# Side-chain substitutions in a minibinder against a barstar domain protein

The target is a barstar (barnase inhibitor) domain-containing protein from Betaproteobacteria: MSALPPADSMQARLADAARSGVFSAQPAAAARAARVAEQAGLLLIGIDLKDTRDQASLLQALADTLGFPDTFGHNLDALGDSLGDLSWLPESRGYLLHLSNCAKPVERCKDDFDALVGVLNDAADEWRGRGTPFWVLIDQPHSRSRPFMASA

The starting design is a helical minibinder of 86 residues: SEEIKRLVKIVLDKVSDKNLAKLYDELMNTEFEEWLPIVLKFIKKHVKSKEAEELLKELEKKGKLNNFVVHFVHGIYEKVIKPMMQ

The predicted pose of the binder on its target:
Amino acid sequence: MSALPPADSMQARLADAARSGVFSAQPAAAARAARVAEQAGLLLIGIDLKDTRDQASLLQALADTLGFPDTFGHNLDALGDSLGDLSWLPESRGYLLHLSNCAKPVERCKDDFDALVGVLNDAADEWRGRGTPFWVLIDQPHSRSRPFMASA
Amino acid sequence: SEEIKRLVKIVLDKVSDKNLAKLYDELMNTEFEEWLPIVLKFIKKHVKSKEAEELLKELEKKGKLNNFVVHFVHGIYEKVIKPMMQ
């Protein structure tokens, strides 16, 4: 097998920090990204938002899955700080976060979900500036996200 | 967490690479929200260990099972999948 993936493959795109950020993905595109994430050097993290109903439960869902330390302050500023760290997670070249069932917080606490997307965009900007791919795929269209293309 | 690291080690040590690879393939064809139930069923089926049962209960009590899945899936990739690709 080739030692290097093709330059325009999904694996090569996911490994490219300059292309990373917050995206809205159709199920098939998210599934394709998930299948190659670890080969691209990304830690694969699925976050289910089906039981979220307010800011506290949104923050808890992220904290539980990402394993935030016990000192986590449970507010959006603390979330931003923790997303910019992640040093307690397994070593990787980058991250792929897939947020599922986003329709629930959109229905129940839209302003809080919009604020969450803002924090995720800020975190992605910070990681991109460090040369570390930080991909966030959400399963809803959003004004602060771009469509995720399954092909180059 | 030391509980997560310990449980990952137990499962990776006690389950054959063949069965770990089959689980990984199943997860890659399944929606993320189904992963935790699938992983728990897999562990209960393939790992007969009192220590593993106690660690699972502790992680559930602490709300850490989803973080365990992140570590576990990554562990399978590093131990089994990555070497197969070389």

All structures and outcomes here are computed predictions, untested by experiment.

The site centres on the target's strand residues Leu43, Leu44, Ile45 and Gly46, a largely nonpolar surface met by binder residues Met28, Phe32, Trp35, Val70 and His74. Around it, the target presents Arg35, Glu38, Gln39 and Thr65 from helices, Asp48, His98 and Ser100 from strands, and Pro90 from a loop.

Each step makes one substitution in the current lead, the best binder so far, which at first is the starting design.

## 1. His74Tyr

His74Tyr seems to diminish predicted affinity sharply. In the binder's fifth helix, His74 hydrogen-bonds to target Glu38 and rests against Leu43 and Pro90. With tyrosine, no reliable binding arrangement emerges, perhaps because the longer side chain misplaces its hydrogen-bond donor.

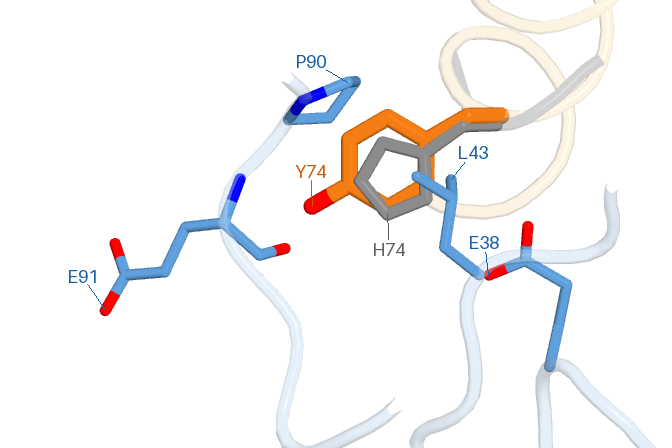
His74Tyr overlaid on the earlier pose, with the old side chain gray, the new one orange, and target Glu38, Leu43, Pro90 and Glu91 blue. Each close-up shows one of several predicted models, with close polar atoms joined by dashes; the text counts only contacts that most of the models share.

## 2. His71Leu

It seems from the prediction that the His71Leu variant binds far less strongly than the current lead. His71, also in helix 5, lies against target Pro90, whereas the variant cannot be placed with confidence. Flat rings often stack well on proline, and branched leucine may be a poor substitute.

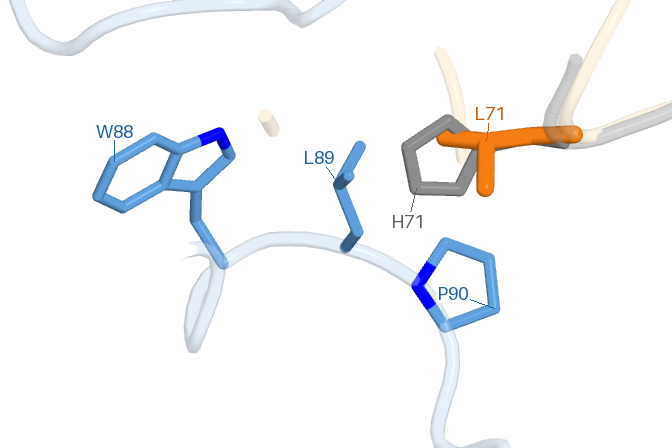
His71Leu overlaid on the earlier pose, near target Trp88, Leu89 and Pro90.

## 3. Tyr77Thr

For Tyr77Thr, the computed result is a large loss of binding relative to the current lead. Further along helix 5, Tyr77 covers target Glu38 and Gln39. The variant docks uncertainly. Threonine is probably too short to span these residues, and it is also less suited to helices.

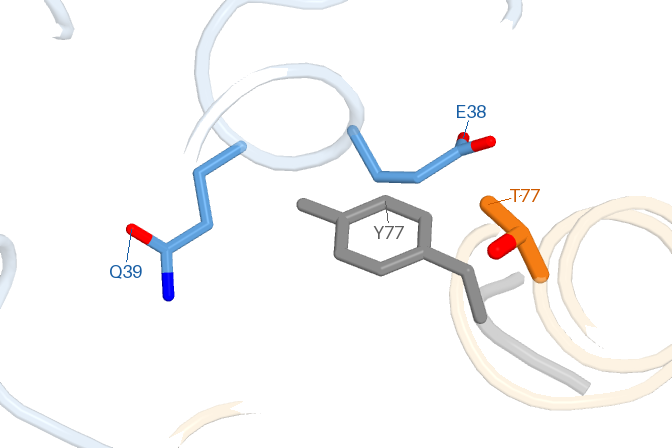
Tyr77Thr beside target Glu38 and Gln39.

## 4. His74Leu

His74Leu appears to weaken predicted affinity greatly, and no dependable complex results. Leucine could in principle pack against target Leu43 and Pro90, but it cannot replace histidine's hydrogen bond to Glu38, which suggests that nonpolar contact alone is insufficient.

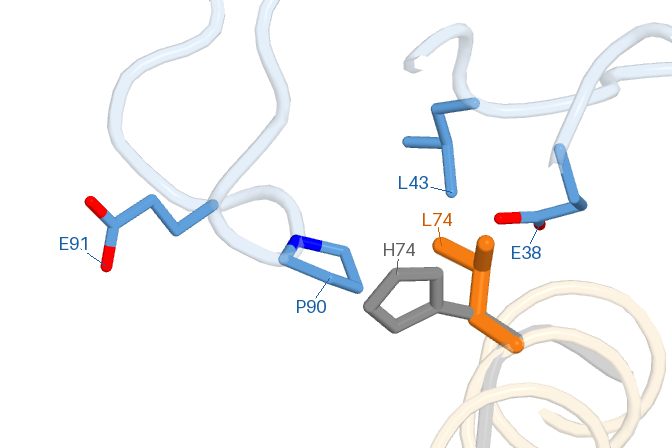
His74Leu superimposed on the earlier pose, with target Glu38, Leu43, Pro90 and Glu91.

## 5. Asn29Asp

The Asn29Asp variant is predicted to bind about as strongly as the current lead. Asn29, in binder helix 2, only grazes target Arg35, while aspartate forms a salt bridge with it. The attraction may merely repay the cost of stripping water from both charges. The substitution is not kept.

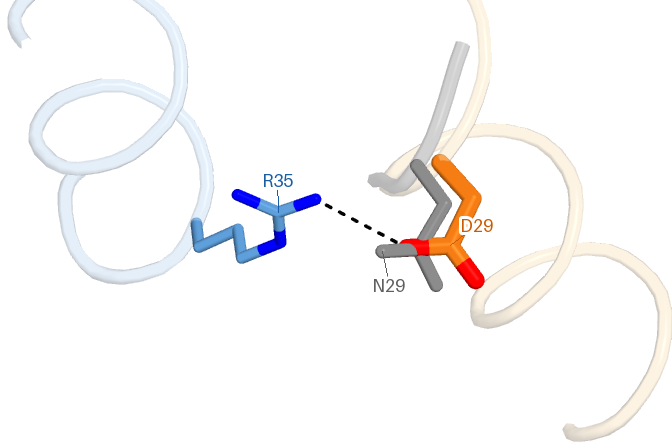
Asn29Asp beside target Arg35.

## 6. Phe32Glu

Binding is modelled for Phe32Glu, and the result is a steep loss. From binder helix 3, Phe32 lies across target Leu44, Gly46 and His98. Glutamate leaves the docking unresolved, plausibly because it removes a broad ring and brings a charge onto a mostly nonpolar surface.

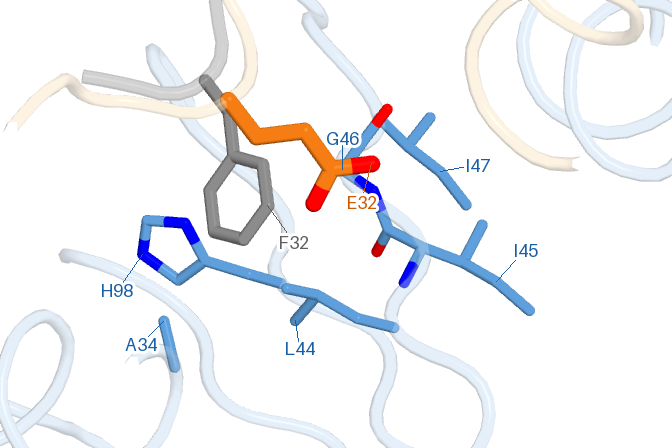
Phe32Glu overlaid on the earlier pose, with target residues including Leu44, Gly46 and His98.

## 7. His74Arg

His74Arg seems to cut expected affinity severely. Arginine might pair with target Glu38, histidine's hydrogen-bond partner, yet no convincing complex appears. A complementary charge apparently cannot make up for losing the compact ring beside target Leu43 and Pro90.

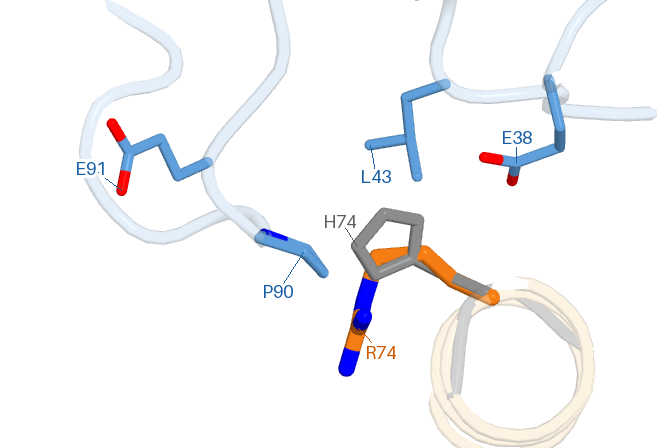
His74Arg laid onto the earlier pose, near target Glu38, Leu43, Pro90 and Glu91.

## 8. Asn66Tyr

The Asn66Tyr variant is expected to bind much less strongly than the current lead. Asn66, in binder helix 5, sits against target Thr65, and the variant's placement is uncertain. A bulky ring may be hard to accommodate there.

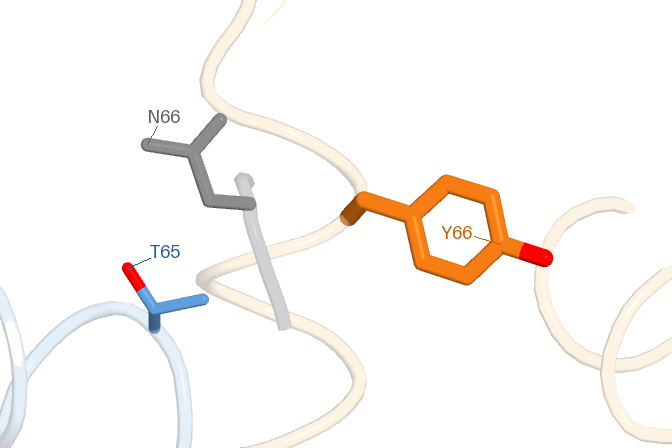
Asn66Tyr beside target Thr65.

## 9. Asn66Gln

For Asn66Gln, predicted binding shows a large loss relative to the current lead. Glutamine keeps the amide of the residue that meets target Thr65 and adds just one methylene, yet the binder has no well-defined position. The contacts do not explain so large an effect.

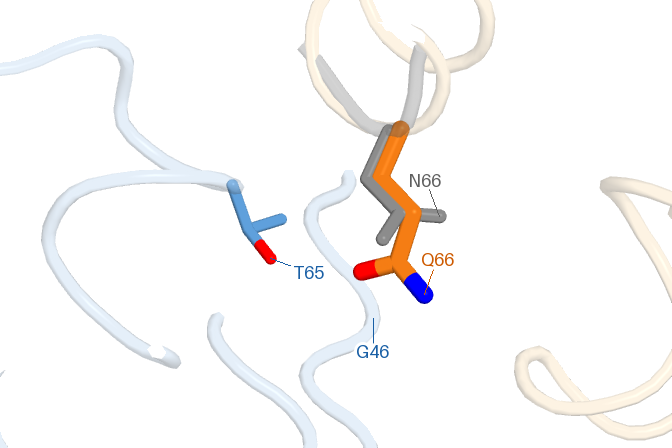
Asn66Gln overlaid on the earlier pose, with target Gly46 and Thr65.

## 10. Trp35Phe

Trp35Phe seems to enhance predicted affinity. Trp35, in binder helix 3, presses against target Leu44, which phenylalanine only brushes. Reduced contact does not itself explain a gain, though a smaller ring might let neighbouring side chains settle better. This variant becomes the current lead.

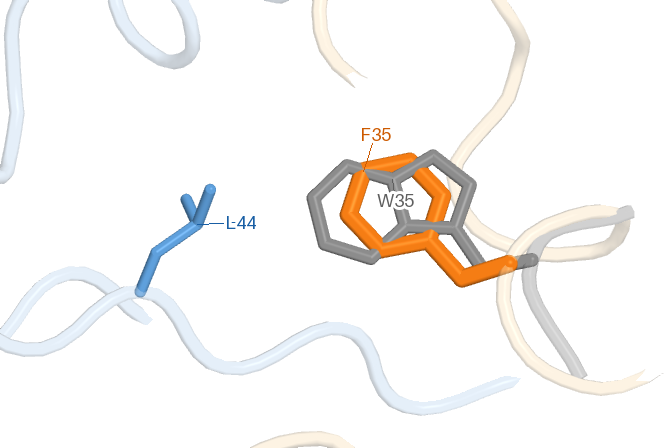
Trp35Phe beside target Leu44.

## 11. His74Phe

As modelled, the His74Phe variant binds far less strongly than the current lead, and its docking is unreliable. Phenylalanine offers target Leu43 and Pro90 a ring but has no donor for Glu38, so aromatic character alone appears inadequate.

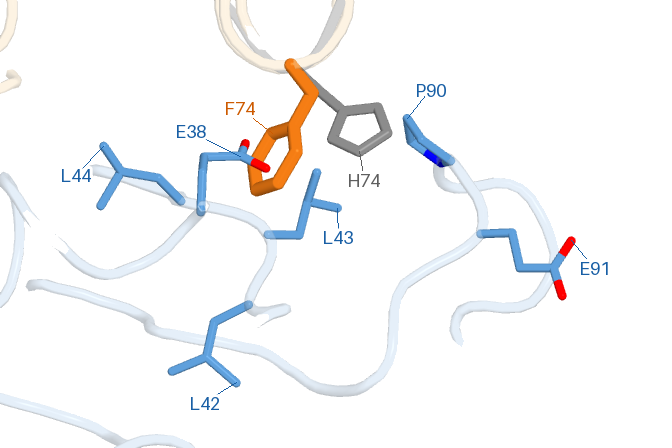
His74Phe superimposed on the earlier pose, with target residues including Glu38, Leu43 and Pro90.

## 12. Met28Ile

Binding is computed for Met28Ile, and the result is parity with the current lead. Met28, in binder helix 2, touches target Arg35 and Leu44, while isoleucine retains only Arg35. Meanwhile, binder Phe32 gains packing against target Ile45, binder Phe35 settles against Leu44, and binder Glu33 is no longer close to the like charge of target Asp48. These shifts may offset the lost contact. Methionine stays.

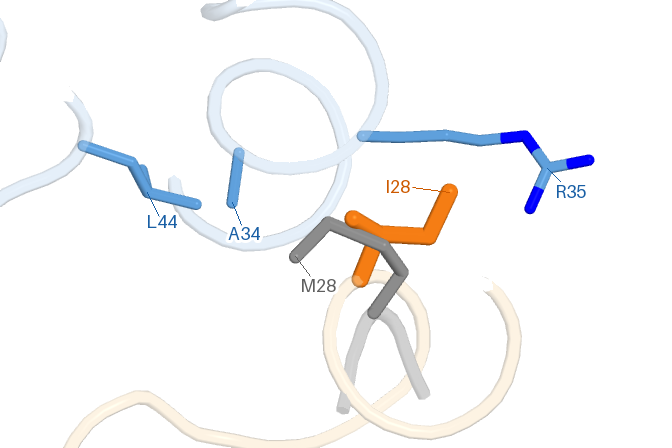
Met28Ile among target Ala34, Arg35 and Leu44.

## 13. Tyr24Leu

Tyr24Leu appears to diminish computed affinity greatly. Tyr24, in binder helix 2, only skims target Glu38, and leucine makes no consistent contact with the target. So faint a contact hardly explains the loss. Tyrosine may instead support the binder's own fold.

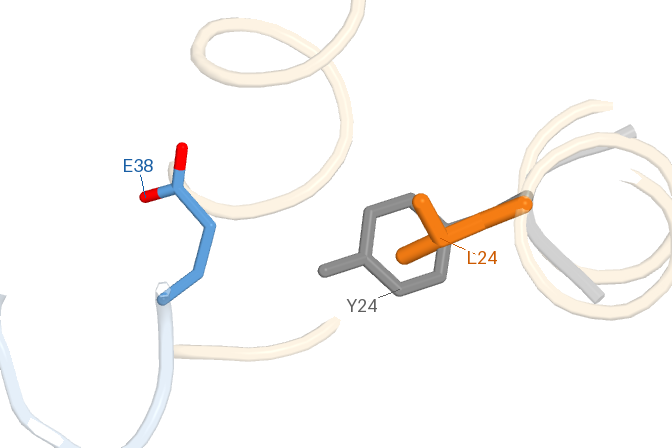
Tyr24Leu near target Glu38.

## 14. His74Leu

The His74Leu variant, now carrying Phe35, is predicted to bind much less strongly than the current lead. Once more, no trustworthy arrangement replaces histidine's contacts with target Glu38, Leu43 and Pro90. The change at position 35 does not seem to relax this requirement.

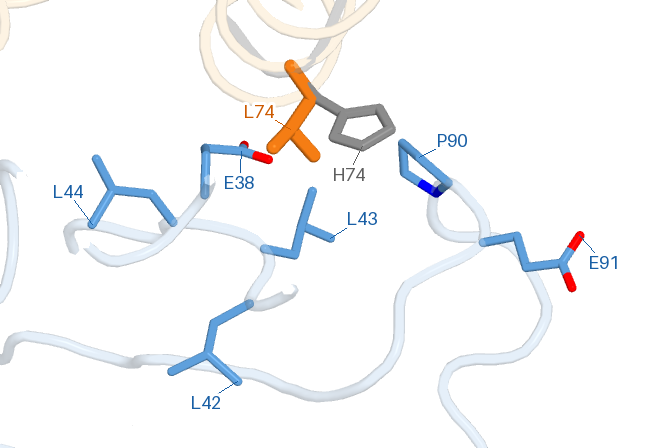
His74Leu overlaid on the earlier pose, with target residues including Glu38, Leu43 and Pro90.

## 15. Met28Phe

For Met28Phe, the modelled result is a heavy loss of binding. Flexible methionine fits against target Arg35 and Leu44, whereas the variant finds no clear seat. Since isoleucine is tolerated, the ring's bulk and rigidity are the likely problem.

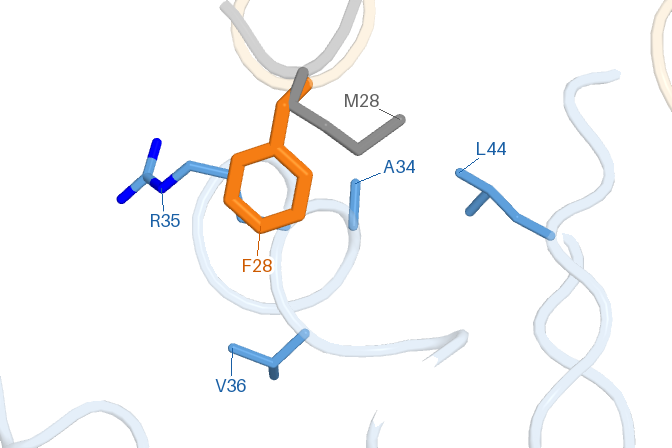
Met28Phe laid onto the earlier pose, near target Ala34, Arg35, Val36 and Leu44.

## 16. Glu33Tyr

Glu33Tyr seems to leave predicted affinity intact. Glu33, in binder helix 3, hydrogen-bonds to target Ser100 and Asn101 but lies close to negatively charged Asp48. Tyrosine keeps only the packing against Asp48, so relief from repulsion may balance the lost hydrogen bonds. Glutamate stays.

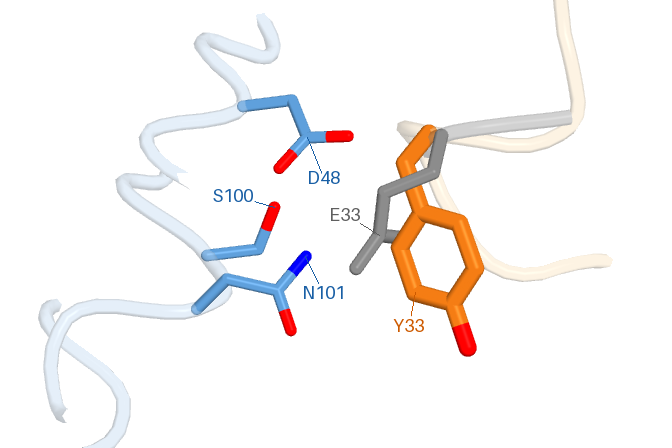
Glu33Tyr beside target Asp48, Ser100 and Asn101.

## 17. His71Phe

It seems from the prediction that the His71Phe variant binds more strongly than the current lead. Histidine contacts target Pro90, while phenylalanine covers both Leu89 and Pro90. Given the loss with His71Leu, this loop appears to favor a flat nonpolar ring over hydrophobicity alone. Phe71 joins Phe35 in the current lead.

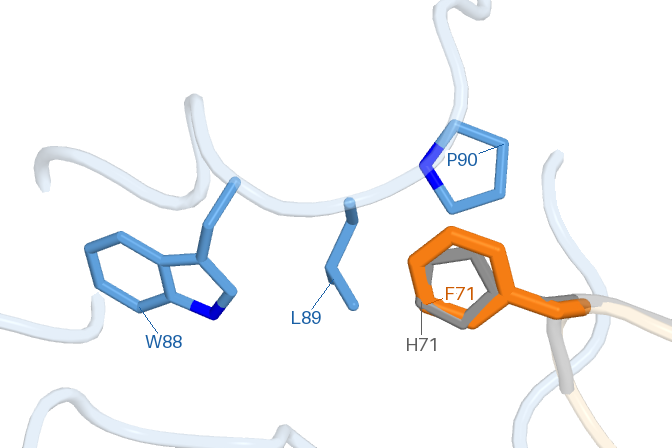
His71Phe beside target Trp88, Leu89 and Pro90.

## 18. Asn66Gln

Binding is modelled for Asn66Gln alongside Phe35 and Phe71, and the result is parity with the current lead. Both amide side chains rest against target Thr65, and asparagine is retained. The contrast with step 9 suggests that the improved interface absorbs a change that the starting design cannot, although neither phenylalanine can be credited alone.

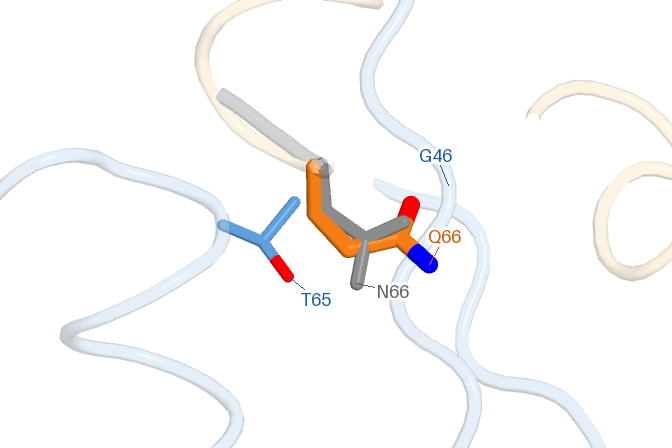
Asn66Gln near target Gly46 and Thr65.

## What this target wants from a binder

The best design overall carries Trp35Phe and His71Phe, has a confidently modelled interface, and is predicted to bind more strongly than the starting design.

Its sequence is: SEEIKRLVKIVLDKVSDKNLAKLYDELMNTEFEEFLPIVLKFIKKHVKSKEAEELLKELEKKGKLNNFVVFFVHGIYEKVIKPMMQ

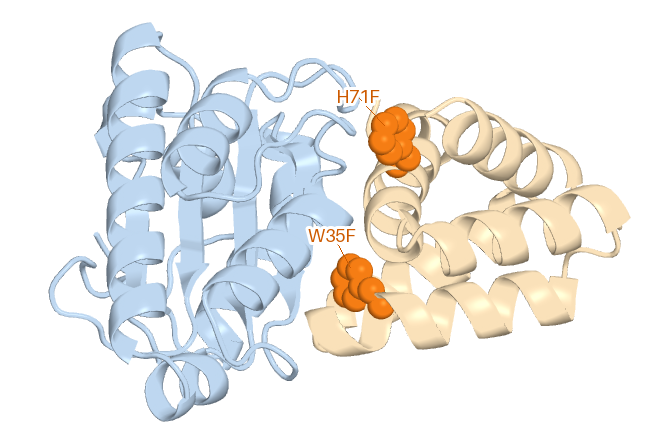
The final complex, with the target pale blue, the binder pale orange, and the Trp35Phe and His71Phe side chains as orange spheres.

The predictions favor aromatic rings at the binder's main contacts: Phe32 over target Leu44, Gly46 and His98, Phe71 against target Leu89 and Pro90, and Tyr77 along target Glu38 and Gln39. At binder position 74 they favor histidine, which combines compact packing with a hydrogen bond to target Glu38. Elsewhere in the binder, they prefer phenylalanine to tryptophan at 35, tyrosine to leucine at 24, methionine or isoleucine at 28, and an amide at 66, most safely asparagine. Binder Asn67, Val70 and Met85 also contact the target, but no substitution tests their importance.

The predictions argue against tyrosine, phenylalanine, leucine or arginine at binder position 74, glutamate at 32, leucine at 71, threonine at 77, and large rings at 28 or 66. Adding a salt bridge at 29 or removing a like charge at 33 leaves predicted binding about the same, so side-chain shape appears to offer more here than charge matching.